How does an antibody grip a surface where hydrophobic side chains lie among charged ones? This site on the target, a plasmid stabilization system protein, mixes leucines and a phenylalanine with lysines, an arginine and a glutamate, so a binder must cover nonpolar patches without stranding their charged neighbors. All structures and outcomes here are computed predictions, not assay measurements.

Target sequence: MTNLILSSSFKRSFKALIKRKPDFKQKIESKLRLLADDPYNPILRTHKLKGKLSGAWACTVEYDCRIVFCFEQNQETLEEEINLIDIGTHDEVY

Starting antibody Fv: VH: QITLKESGPTLVKPTQTLTLTCSFSGFSLSTPNVGVGWIRQPPGKALEWLALITSDDHKDHTTSLKTRLTISKDTSKNQVVLTMTNMDPVDTATYYCARSYLPPGAKDYAFDIWGQGTTVTVSS VL: ELVLTQPPSVSAAPGQKVTISCSGSSSAMESQDVSWYQQLPGTAPKLLIYDDDKRASGIPDRFSGSKSGTSATLGITGLQTGDEADYYCGTKDFIPFIWVFGGGTELTVL

Numbering runs sequentially along each chain. Antibody residues are marked heavy or light, and all others are the target's. Each variant is made from, and compared with, the incumbent, the best design so far.

What does heavy L102D do to a CDR-H3 leucine that rests against Gln26?

Result: The mutation is computed to be unfavorable, and no reliable pose emerges. An acid may be a poor substitute for nonpolar packing here.

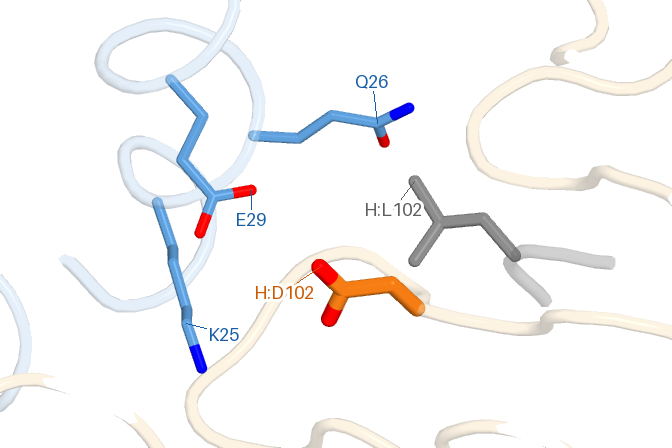
Heavy L102D, with the old side chain gray, the new one orange, and target Lys25, Gln26 and Glu29 blue. These views use one predicted model apiece and draw its polar contacts as dashes; the text counts only contacts that most of the models share.

Heavy Asp108 forms a salt bridge with Lys25 and a hydrogen bond with Gln26, while lying near the like-charged Glu29. How does heavy D108I fare?

Result: It comes out behind in the prediction, with no dependable pose. Isoleucine's side chain cannot hydrogen-bond, which probably suits these polar surroundings badly.

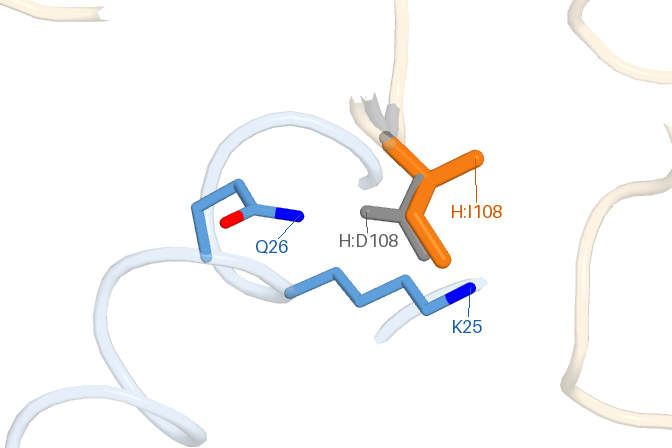
Heavy D108I laid onto the incumbent's pose, beside Lys25 and Gln26.

Heavy Lys107 touches Pro22 and light Ser31 touches Phe14, with backbone hydrogen bonds to Gln26 and Lys25, respectively. What follows from heavy K107N/light S31G?

Result: The pair is predicted to diminish binding and cannot be placed with confidence. Shorter side chains may lose packing, but neither mutation is tested alone.

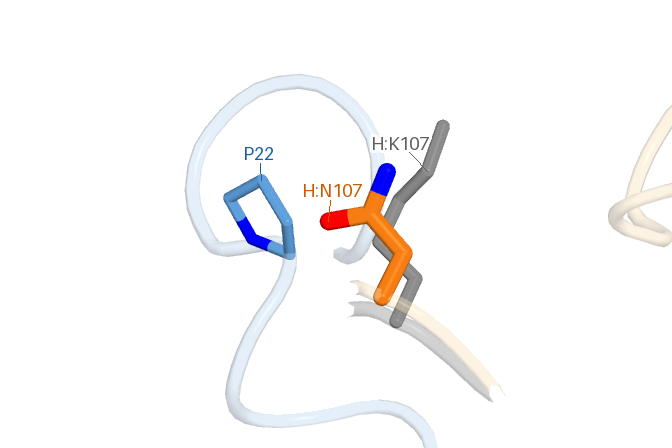
Heavy K107N superimposed on the incumbent's pose, near Pro22.

What about light S31V, at that same CDR-L1 serine beside Phe14?

Result: The modelled interaction gets much stronger, and this variant becomes the incumbent. Valine packs against Lys11 and Phe14, while heavy Lys107 gains contact with Ile18 and light Phe94 loses Phe10 and Phe14. A branched nonpolar group likely complements the aromatic ring and lysine's hydrocarbon stem better than a hydroxyl does.

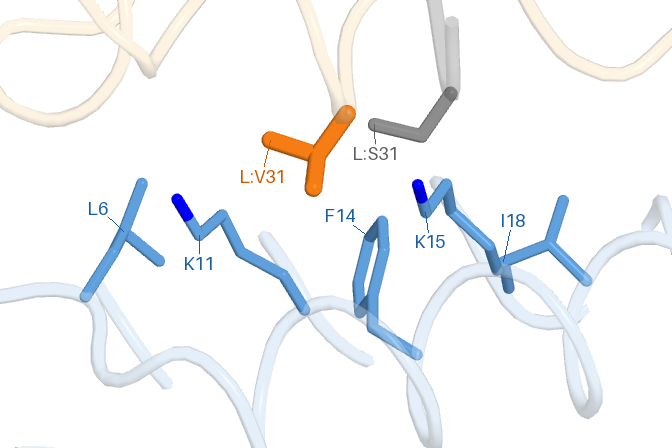
Light S31V among Leu6, Lys11, Phe14, Lys15 and Ile18.

Heavy Lys107 now lies against Ile18 and Pro22, and light Ala28 grazes Leu6. What is the effect of heavy K107R/light A28D?

Result: The pair is predicted to boost binding, and both mutations are carried forward. Arginine keeps the packing and makes a backbone hydrogen bond to Gln26. Aspartate meets Leu6 and takes over a salt bridge to Lys11 from light Glu30, while light Ser27 gains a hydrogen bond to that lysine. Either mutation, or both, could supply the benefit.

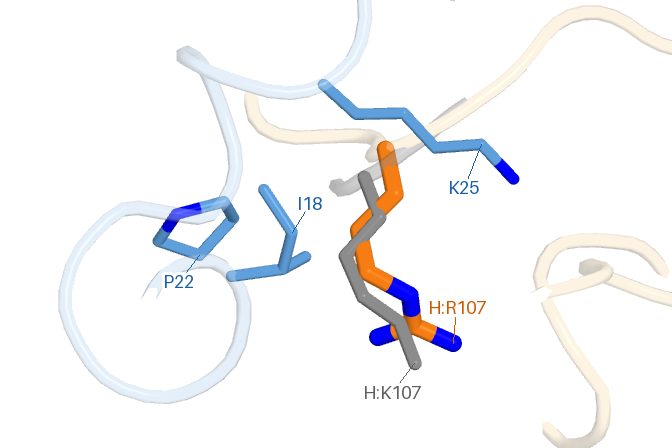
Heavy K107R with Ile18, Pro22 and Lys25.

Light Phe97, in CDR-L3, leans on Glu29, Leu32 and Arg33. What happens when light F97Y adds a hydroxyl?

Result: The variant is disfavored by the calculation. Tyrosine hydrogen-bonds to the Glu29 backbone but leaves Leu32, and light Glu30 loses its salt bridge to Lys15. The new bond apparently does not repay what is lost.

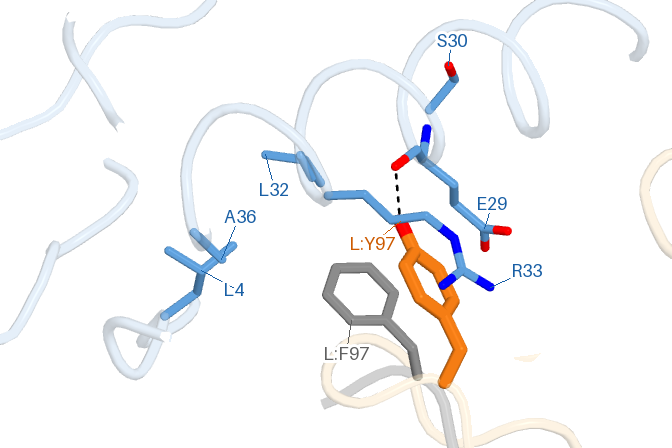
Light F97Y near Leu4, Glu29, Leu32, Arg33 and Ala36.

Heavy Asp108 still pairs with Lys25, close to Glu29. How does the charge reversal heavy D108R compare?

Result: It comes out far behind in the prediction. Arginine forms a salt bridge with Glu29 and keeps the Gln26 hydrogen bond, but brings positive charge next to Lys25. That repulsion, perhaps with the added bulk, seems to outweigh the new pairing.

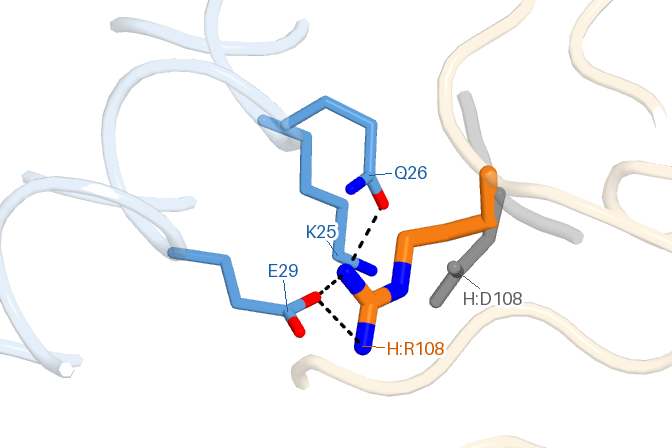
Heavy D108R beside Lys25, Gln26 and Glu29.

Heavy Arg107 covers Ile18 and Pro22, and light Phe97 covers Glu29, Leu32 and Arg33. Where does heavy R107W/light F97Y land?

Result: The modelled interaction gets much weaker, with no trustworthy pose. Light F97Y alone carries a smaller penalty, suggesting that the bulky tryptophan adds its own.

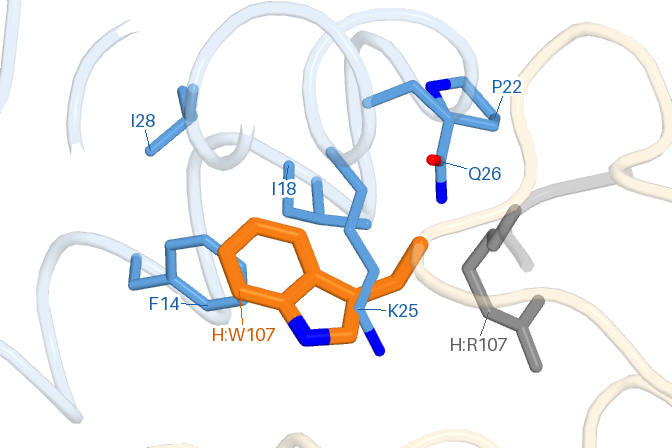
Heavy R107W laid onto the incumbent's pose, near Phe14, Ile18, Pro22, Lys25 and Gln26.

Light Lys92 makes a salt bridge with Glu29. What does light K92L bring?

Result: It is computed to be strongly unfavorable. Leucine hardly reaches Glu29 or Arg33, and the link between light Glu30 and Lys15 also goes. Depriving Glu29 of its positive partner is the likely cost.

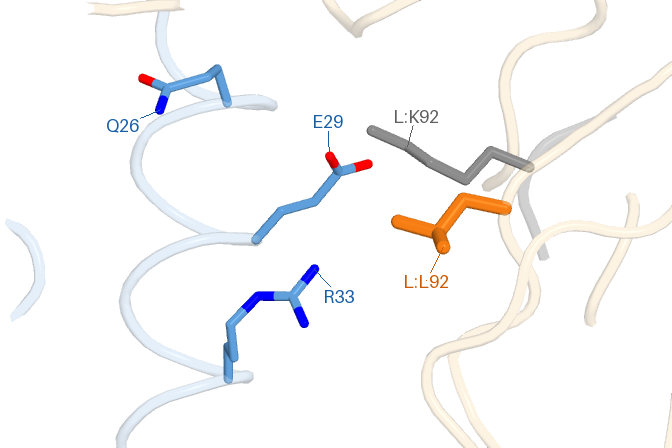
Light K92L with Gln26, Glu29 and Arg33.

Heavy His58, in CDR-H2, sits against Arg33, while light Glu30 pairs with Lys15. How does heavy H58Q/light E30A perform?

Result: The combination is predicted to diminish binding. Glutamine maintains the Arg33 contact, but alanine only brushes Lys15. The missing salt bridge is a plausible cause, though the mutations are not separated.

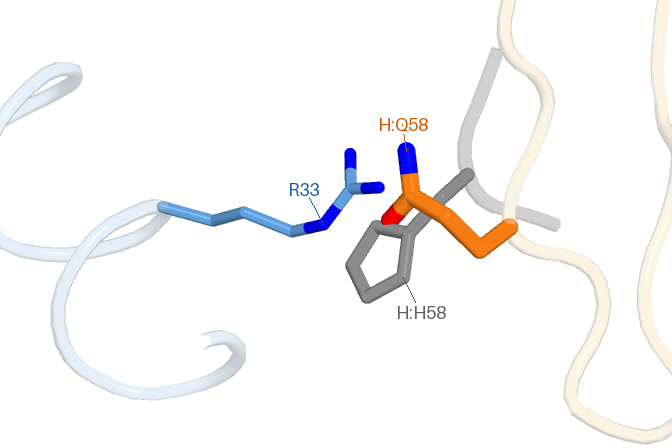
Heavy H58Q next to Arg33.

Heavy Asp60 pairs with Arg33, and light Asp28 pairs with Lys11 while touching Leu6. What comes of heavy D60Y/light D28T?

Result: The calculation disfavors it. Tyrosine scarcely meets Arg33, and threonine has no lasting target contact. Light Glu30 picks up Lys11, but that appears too little to offset the removal of both acids.

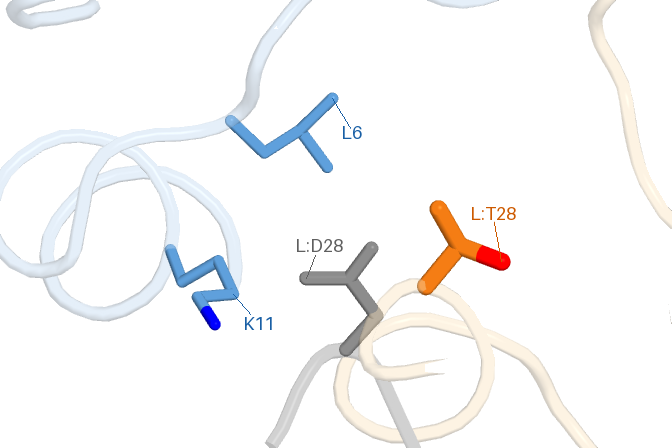
Light D28T beside Leu6 and Lys11.

Heavy Tyr109 rests on Gln26. What does heavy Y109R do?

Result: The prediction is essentially unchanged, and the incumbent keeps its tyrosine. Arginine only skims Gln26, so this packing probably contributes little.

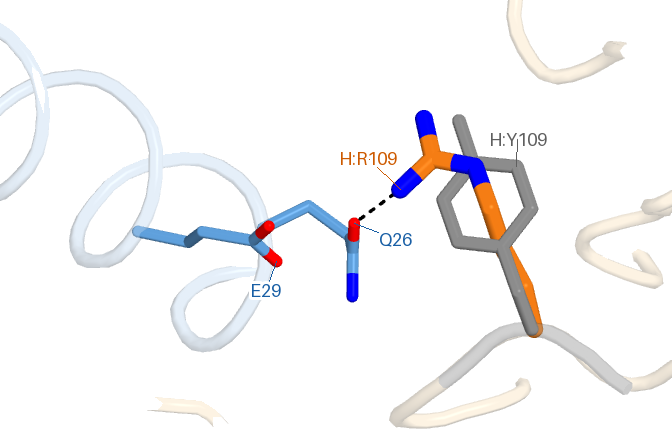
Heavy Y109R near Gln26 and Glu29.

Light Pro96, in CDR-L3, makes no persistent contact with the target. How does light P96K fare?

Result: It is favored by the calculation and joins the incumbent. Lysine makes no persistent contact either, and light Val31 loses a backbone hydrogen bond to Lys25. The contacts do not explain the gain.

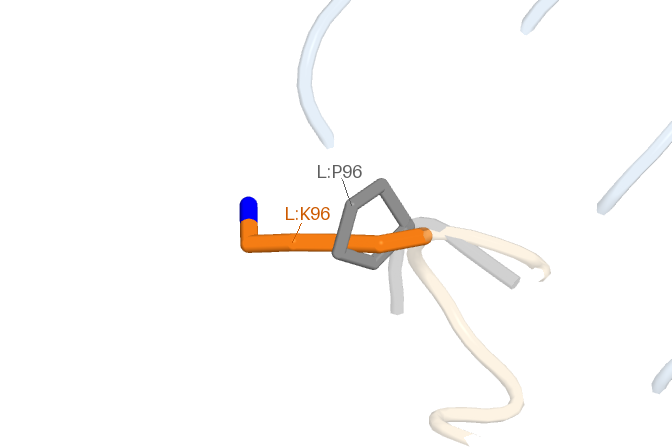
Light P96K, with no target residue close enough to draw.

What if heavy D108Q puts a neutral amide where aspartate engages Lys25 and Gln26 near Glu29?

Result: The variant comes out about level in the prediction, so aspartate stays. Glutamine keeps the Gln26 hydrogen bond, shedding both the Lys25 salt bridge and the like-charge contact with Glu29. Those changes may roughly cancel.

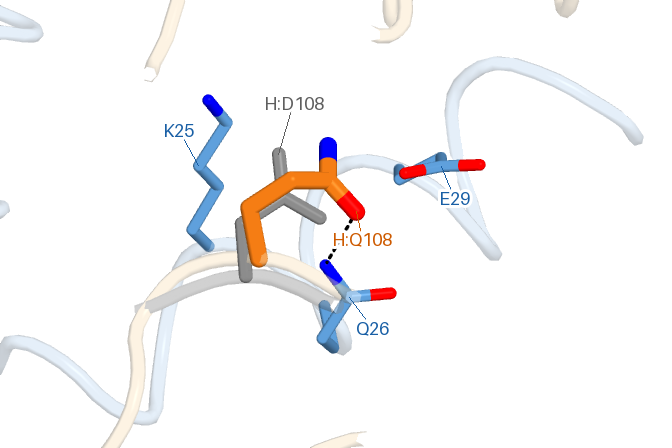
Heavy D108Q with Lys25, Gln26 and Glu29.

Heavy Asp60 and light Glu30 form salt bridges with Arg33 and Lys15, respectively. How do their amide counterparts compare in heavy D60N/light E30Q?

Result: The modelled interaction gets weaker. Asparagine hydrogen-bonds to Arg33, while glutamine makes only glancing contact with Lys15. Since the shapes change little, charge probably matters at one or both positions.

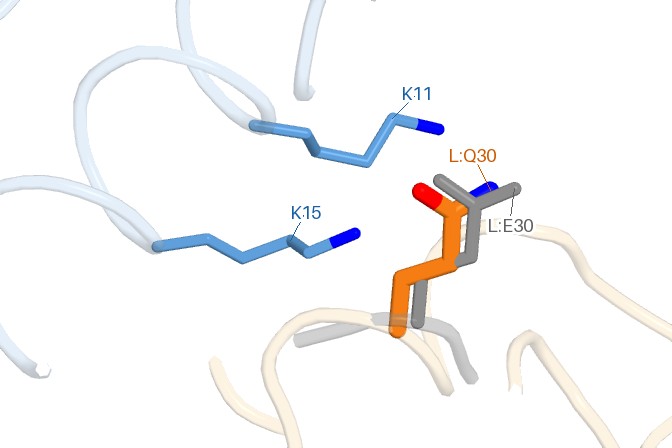
Light E30Q near Lys11 and Lys15.

Heavy Arg107 contacts Ile18 and Pro22 and has a backbone hydrogen bond to Gln26. What is the effect of heavy R107Y?

Result: It is predicted to diminish binding sharply. Tyrosine preserves all those contacts, so they do not account for the drop. A flexible, positively charged side chain may matter here.

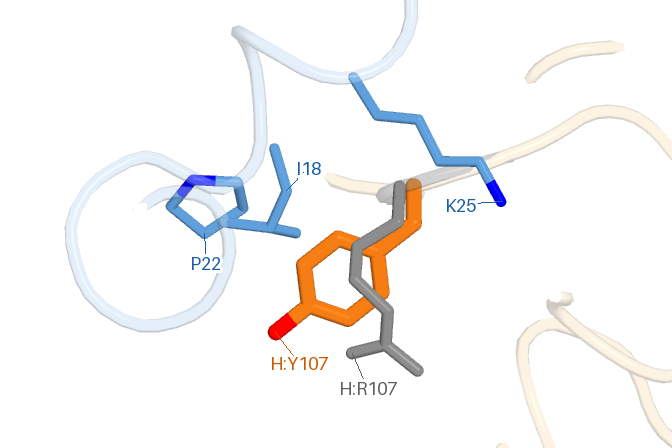
Heavy R107Y beside Ile18, Pro22 and Lys25.

The best design overall carries heavy K107R and light A28D/S31V/P96K. It comes out far ahead of the start in the prediction, with a confidently modelled interface.

Final design: VH: QITLKESGPTLVKPTQTLTLTCSFSGFSLSTPNVGVGWIRQPPGKALEWLALITSDDHKDHTTSLKTRLTISKDTSKNQVVLTMTNMDPVDTATYYCARSYLPPGARDYAFDIWGQGTTVTVSS VL: ELVLTQPPSVSAAPGQKVTISCSGSSSDMEVQDVSWYQQLPGTAPKLLIYDDDKRASGIPDRFSGSKSGTSATLGITGLQTGDEADYYCGTKDFIKFIWVFGGGTELTVL

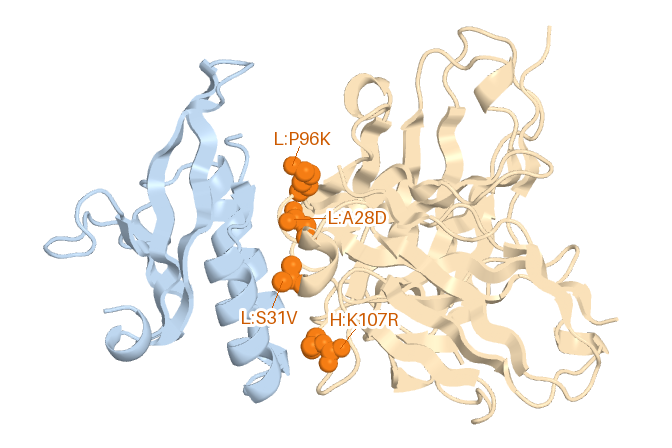
The final complex, with the target pale blue, the antibody pale orange, and side chains that differ from the start as orange spheres.

What, then, does this target want from a binder? The predictions favor nonpolar packing bordered by matched charges. Valine at light 31, against Phe14 and neighboring lysines, gives the clearest single gain. Light Phe94, light Ile95 and light Phe97 together cover Leu4, Leu6, Phe14 and Leu32. Around them, light Lys92 pairs with Glu29, and acids at light 28, light 30, light 33 and heavy 60 meet Lys11, Lys15, Lys25 and Arg33, respectively, although none of these acids is tested alone.

In CDR-H3, the calculations favor leucine over aspartate at heavy 102, a long basic side chain at heavy 107, and an acid or neutral amide at heavy 108. They also prefer lysine to proline at light 96, for reasons that remain unclear. They argue against aromatic rings at heavy 107, isoleucine or arginine at heavy 108, a hydroxyl on light Phe97, and stripping the charged partners from Glu29 or the target's basic residues.